# Exploring a nanobody against an acylphosphatase, one substitution at a time

The target is an acylphosphatase from unclassified Elusimicrobiota.

Target sequence: MRLSFRISGRVQGVGYRWFVKEAAAKHAVAGWVRNALDGAVEGEAQGGVPALDSFLKEIKSGHPWAEVQEAETQEMLDSQTAEKDFHIKPTA

Starting nanobody, numbered sequentially along its chain: DVQLQASGGGSVQAGGSLRLSCVASQNVDLFHSVGWYRQVPGSQRERVALINPRRITYAGSVEGRFTISRDNAKNSIYLQMNNLKPEDSAVYYCRADRLLNYWGQGTQVTVSS

Predicted complex (target, then binder):
């Protein structure tokens, strides 16, 4: 399963993307994350449904300095070949 | 799969009250966050109220007048709307998120002066 995600709140400038990358590695989730220009954090995640559920729970509430207000997620129906790892991408 | 059913919309005069209800097909404490949003034609959907693990948040335009709540025994999310104003007229949607985001169908609220 592959998801797009977008996390709003106080999530930039607090090491949140690195936390997301570490959580992805912990839960065996592949994909990418980046800062968005409007202050959100966005990305894509691929893995088994239980792994994605655990990953999303951790990034929504596990960071000590981030304040996640809301998370938007959508299933990506075009299941393209995913990354083998999880990467931080440049701000767009 | 998660299904949300919203109800409680209607017409009311300014100063009146309405209570919106949203019944979930799953236990509502399984959701990370639950909320109410509204949309007028030609505008983007705006968040009105949100419950997440850290806090309850309201849009500034409704703070002090609207109250969001949940009842886990009834798998329901409510929006109590008091002192309604014409600018509160919109289609109201409930939302819940877990792995995915889930939306109820809209319920129309119309406030006349």

Every structure here, and every gain, loss or tie, comes from computation rather than measurement.

## 1. N101D

The binder's Asn101, in CDR3, hydrogen bonds to the backbone of target Ala71 and Thr73 and rests against Glu72. Changing it to aspartate is predicted to be harmful, so the starting design remains the running best.

The variant has no reliable docked position. Aspartate keeps the shape but cannot donate a side-chain hydrogen bond, and it brings negative charge to an already acidic strand. Either could matter.

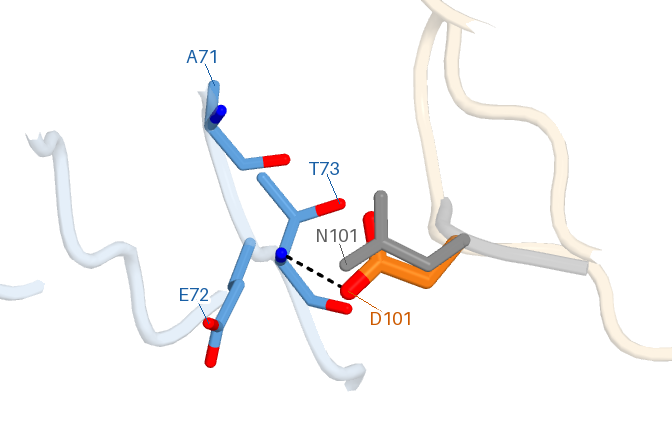
N101D near target Ala71, Glu72 and Thr73, with the old side chain in gray, the new one in orange and target residues in blue. Throughout, dashed lines are the polar contacts of just the one model drawn; the text goes by what most predictions agree on, which may be fewer bonds.

## 2. R54K

In the binder's CDR2, Arg54 hydrogen bonds to the backbone of Ala66 in a target loop. Lysine here is predicted to be harmless, but without an advantage it is not kept.

Lys54 gives up that bond and lies against target Glu67. A long, positive side chain may be all this position needs.

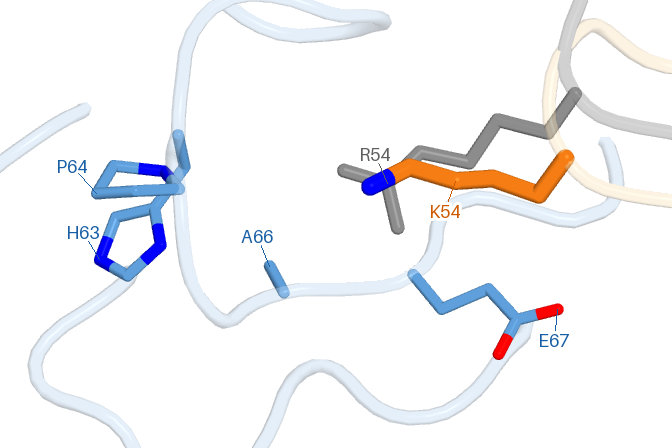
R54K beside target His63, Pro64, Ala66 and Glu67.

## 3. L99K

Leu99 of CDR3 nestles among target Met1, Leu3, Leu52 and Asp53, while its backbone hydrogen bonds to Thr73. With lysine in its place, the design comes out far behind in the prediction.

No convincing complex emerges. The site, between a helix and the neighboring strands, is mostly hydrophobic, and burying a charge there probably costs more than Asp53 can repay.

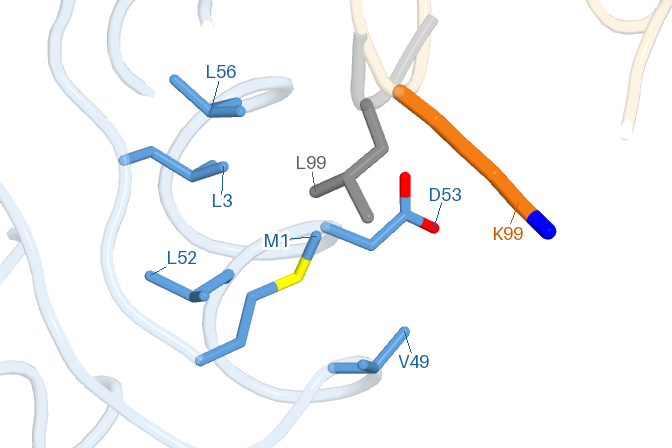
L99K laid onto the earlier design's pose, with target Met1, Leu3, Val49, Leu52, Asp53 and Leu56.

## 4. N101G

This substitution removes the binder side chain that bonds to the backbone of target Ala71 and Thr73. The result is a predicted loss.

The docking is again uncertain. Glycine adds no charge, so repulsion cannot explain both variants at this position. What they share is the missing amide, which points to its hydrogen bonds.

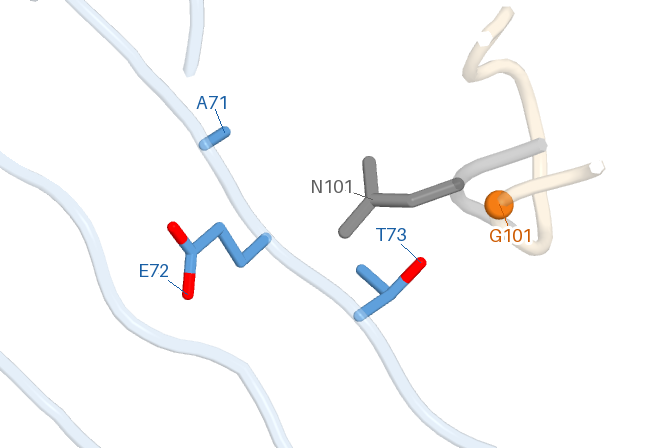
L-to-R

## 5. L99M

Methionine replaces the binder's Leu99 in the pocket lined by target Met1, Leu3, Leu52 and Asp53. The variant scores level with the running best, and leucine stays.

Met99 retains the old contacts and also reaches target Val49 and Leu56. A flexible hydrophobic chain evidently fits, though touching more residues brings no predicted benefit.

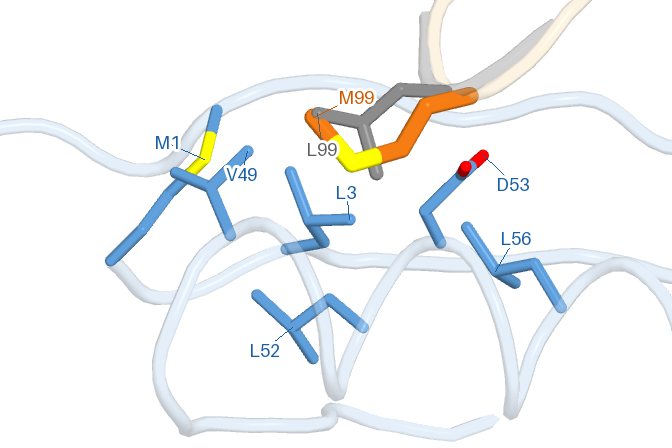
L99M among target Met1, Leu3, Val49, Leu52, Asp53 and Leu56.

## 6. R95A

Arg95, at the base of CDR3, lies against target Glu70, forms a salt bridge with it and hydrogen bonds to the backbone of Ala71. Trimming it to alanine is predicted to destabilize the complex severely.

The model cannot settle on a placement for the binder. A methyl group offers neither charge nor hydrogen bonds, so the nanobody has probably lost an anchor on the acidic strand.

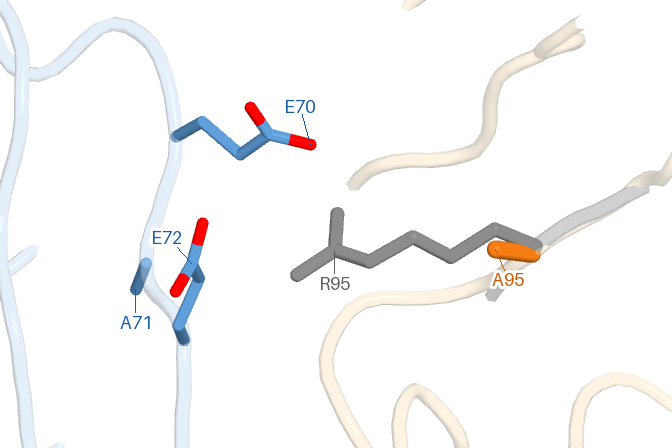
R95A laid onto the earlier design's pose, next to target Glu70, Ala71 and Glu72.

## 7. L100W

The binder's Leu100, also in CDR3, rests on target Gln74 and Glu75. Tryptophan makes no clear difference to the prediction and is not adopted.

The larger ring extends to target Met1, Leu3 and Thr73. Elsewhere, binder Arg98 gains packing against target Asp53, while Asn101 loses its contact with target Glu72. There seems to be room for bulk, but these changes may cancel out.

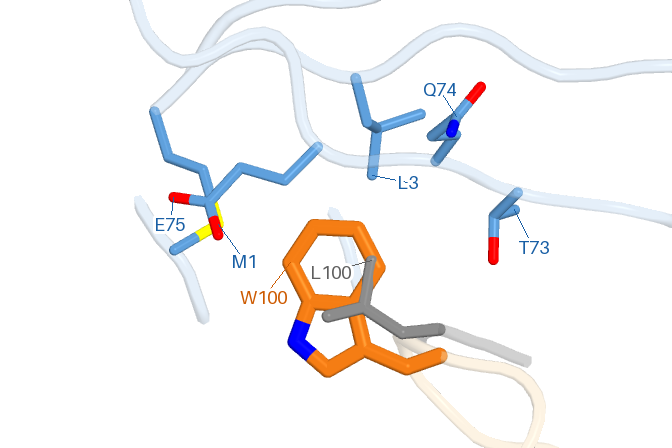
L100W with target Met1, Leu3, Thr73, Gln74 and Glu75.

## 8. D97N

Asp97 in CDR3 forms a salt bridge with Lys60 on the target helix. Its neutral counterpart, asparagine, scores below the running best.

The modelled complex is too uncertain to read contacts from. Since the two side chains are nearly the same size, the missing negative charge is the likeliest cause.

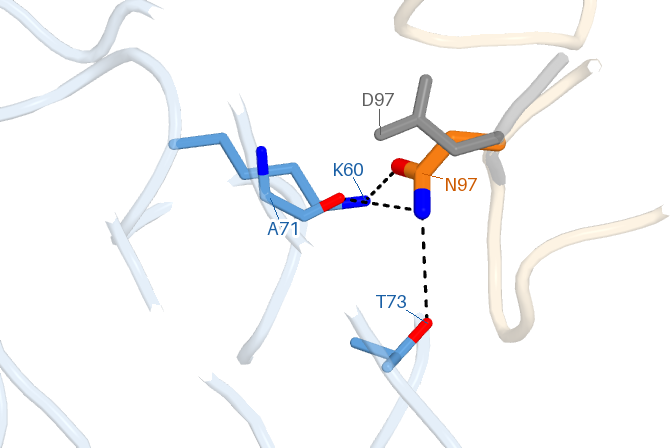
D97N near target Lys60, Ala71 and Thr73.

## 9. D97V

Valine now takes the place of the binder aspartate that pairs with target Lys60. This substitution is predicted to be harmful.

It yields no dependable binding mode. A small hydrophobic group cannot balance the lysine's charge, which fits the idea that the carboxylate matters.

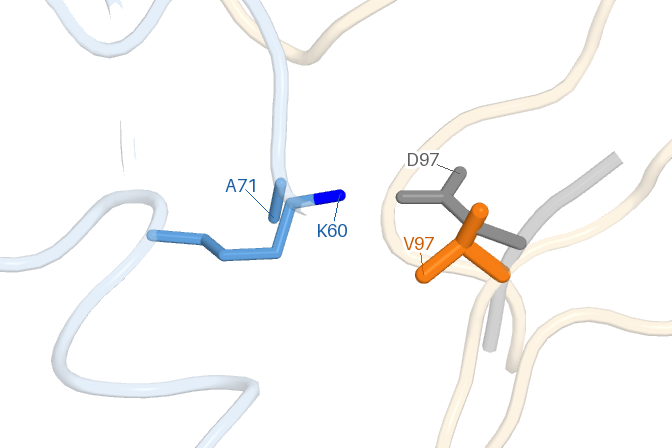
D97V near target Lys60 and Ala71.

## 10. L30I

Leu30 sits in CDR1 and has no lasting contact with the target. Isoleucine comes out ahead in the prediction, and this variant becomes the running best.

Ile30 does not engage the target either, although binder Arg54 now touches target Ser61. Branching closer to the backbone might adjust how the loops sit, but the contacts do not really explain the gain.

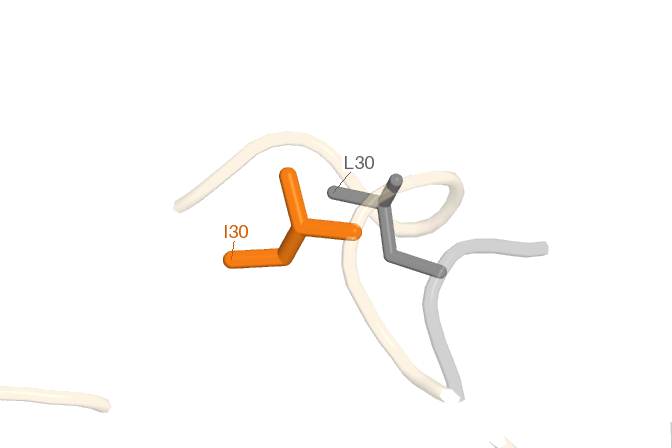
L30I, with no target residue close enough to be drawn.

## 11. L99M

Methionine is tried again, now with Ile30 present. In this design the binder's Leu99 touches target Val49, Leu52 and Asp53 and keeps its backbone bond to Thr73. This time the substitution is a predicted loss.

Met99 adds target Met1, Leu3 and Leu56, and binder Arg95 gains packing on target Glu70. However, His32 in CDR1 loses its hydrogen bond to target Asp53 and its contacts with Leu56 and Lys57. The longer chain may shift the binder against the helix, at a cost that depends on the surrounding design.

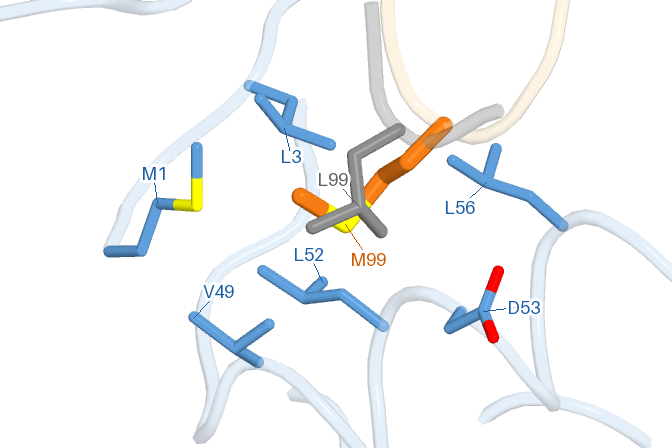
L99M in the Ile30 design, among target Met1, Leu3, Val49, Leu52, Asp53 and Leu56.

## 12. R98N

Arg98 of CDR3 lies against target Asp53 and forms a salt bridge with it, while its backbone hydrogen bonds to Lys60. Asparagine scores far below the running best.

The binder no longer finds a well-defined position. A backbone bond could in principle survive the swap, so the loss more likely reflects arginine's reach and positive charge.

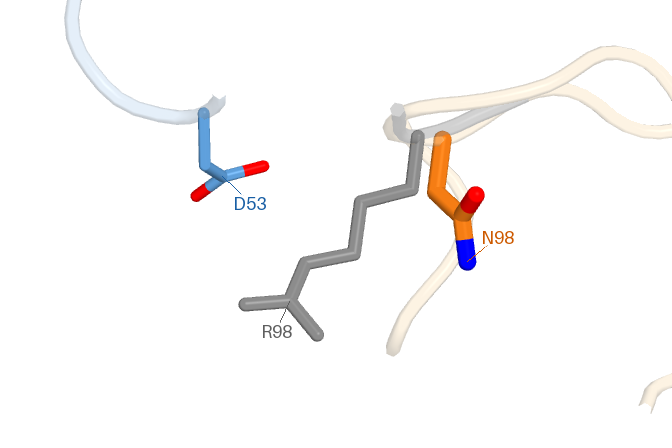
R98N beside target Asp53.

## 13. D29E

The binder's Asp29, in CDR1, makes no consistent contact with the target. Lengthening it to glutamate is predicted to be harmless, and the running best is unchanged.

Glu29 also stays clear of the interface. Binder His32 gains a hydrogen bond to the backbone of target Asp53, while framework Arg47 loses its salt bridge with target Glu70, perhaps an even trade.

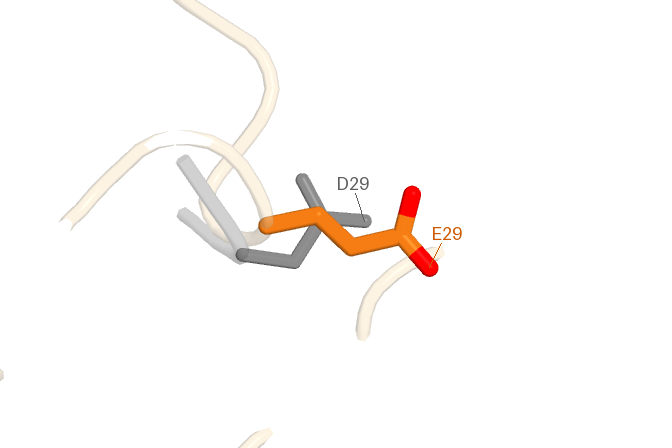
D29E, with no target residue near enough to be shown.

## 14. R95N

In the running best, binder Arg95 forms salt bridges with both Glu70 and Glu72 of the target and bonds to the Ala71 backbone. Asparagine brings a large predicted loss.

No trustworthy arrangement of the two proteins results. Asparagine can form hydrogen bonds, but it is short and neutral, so polarity alone appears insufficient.

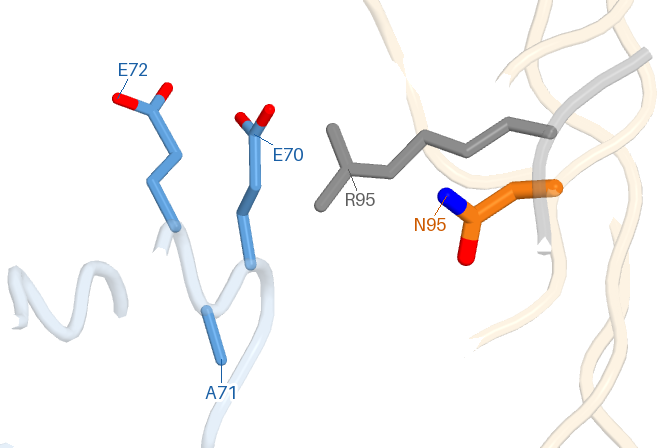
R95N next to target Glu70, Ala71 and Glu72.

## 15. P53D

Pro53, in the binder's CDR2, has no persistent contact with the target. Aspartate here is predicted to stabilize the complex substantially, and the variant, carrying L30I+P53D, becomes the running best.

The binder's new Asp53 forms a salt bridge with Lys57 on the target helix. Next door, binder Arg54 leaves target Ser61 and gains a hydrogen bond to the backbone of Pro64. The added charge pair is the simplest explanation, though removing proline may also let the loop settle differently.

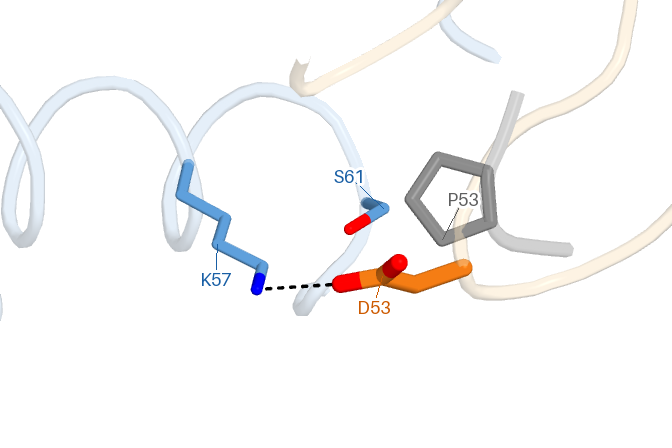
P53D with target Lys57 and Ser61.

## 16. D97F

The binder's Asp97 now only grazes target Lys60 and Ala71. Replacing it with phenylalanine is predicted to be very harmful.

The ring does find contacts, with target Leu56, Ala71 and Thr73. But binder Arg95 ends up near the like-charged target Lys60, His32 loses its hold on that lysine, and Arg47 loses its salt bridge with target Glu70. Asp97 may buffer the positive charges around it, a job that asparagine, valine and phenylalanine would all do poorly.

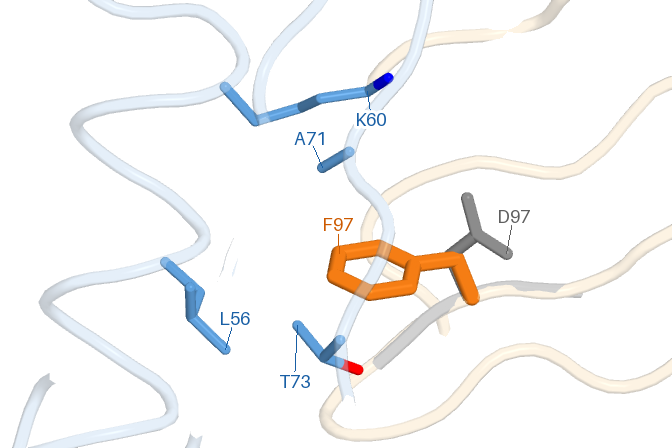
D97F among target Leu56, Lys60, Ala71 and Thr73.

## 17. R95E

This substitution reverses the charge of binder Arg95, the partner of target Glu70 and Glu72 and of the Ala71 backbone. The variant falls far behind in the prediction.

Its placement on the target is unresolved. Glutamate probably repels the acidic strand, but neutral replacements also fare very badly, so losing the arginine may be explanation enough.

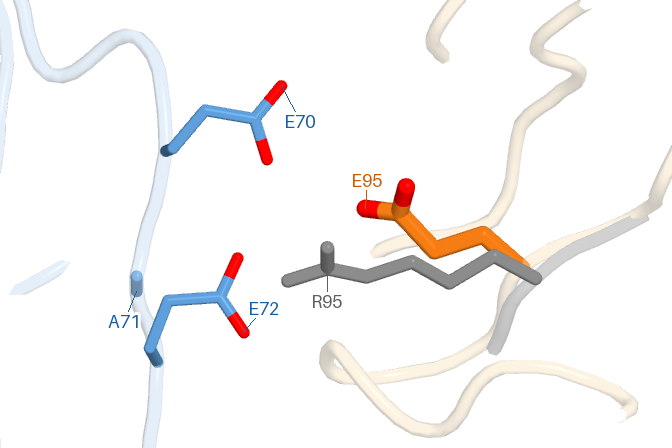
R95E laid onto the earlier design's pose, facing target Glu70, Ala71 and Glu72.

## 18. L99H

The binder's Leu99 currently touches target Met1, Val49 and Asp53, with its backbone bonded to Thr73. Histidine is predicted to destabilize the complex and is not kept.

His99 preserves the backbone bond and contacts Met1, Val49 and Leu52. Binder His32 no longer packs against target Lys60, and Arg54 trades its bond to target Pro64 for contact with Ser61. A rigid, polar ring probably suits this pocket less well than leucine and may displace the other loops.

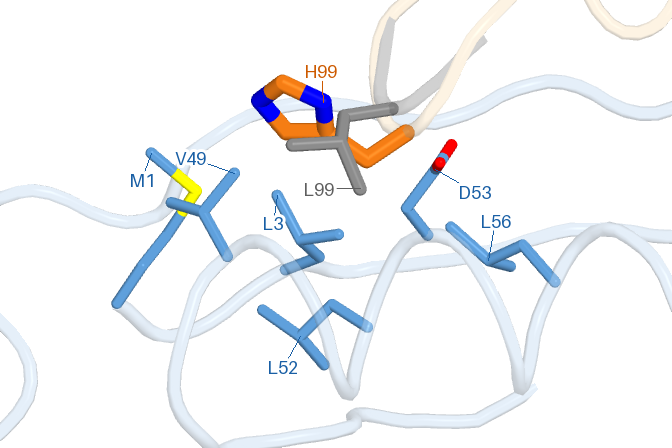
L99H among target Met1, Leu3, Val49, Leu52, Asp53 and Leu56.

## What this target wants from a binder

The best design overall is L30I+P53D. It comes out far ahead of the start in the prediction, with moderate confidence in the modelled interface.

Final sequence: DVQLQASGGGSVQAGGSLRLSCVASQNVDIFHSVGWYRQVPGSQRERVALINDRRITYAGSVEGRFTISRDNAKNSIYLQMNNLKPEDSAVYYCRADRLLNYWGQGTQVTVSS

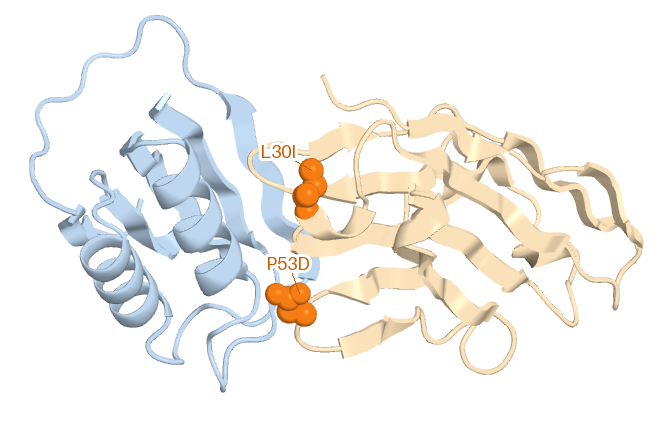
The final complex, with the target in pale blue, the binder in pale orange and the side chains changed from the start as orange spheres.

Along the target's acidic strand, the predictions favor arginine at binder position 95, pairing with Glu70 and Glu72, and asparagine at 101, bonding to the backbone of Ala71 and Thr73. Framework Tyr37 and Arg47 also contact target Glu70, though neither is varied here.

On the helix, they favor matched charges: binder Arg98 for target Asp53, binder Asp53 for target Lys57, and binder Asp97 near target Lys60. The binder's His32, also untested, lies along this helix. In the adjoining hydrophobic pocket, leucine is the preferred residue at binder position 99, with methionine at best its equal.

Away from these anchors, the binder tolerates lysine at 54, tryptophan at 100 and glutamate at 29. Isoleucine is favored at 30, for reasons that remain unclear.

The predictions argue against removing the charges at 95, 97 or 98, losing the amide at 101, or putting lysine or histidine at 99. They also give no reason to add bulk for its own sake, since the larger side chains that touch more of the target never come out ahead.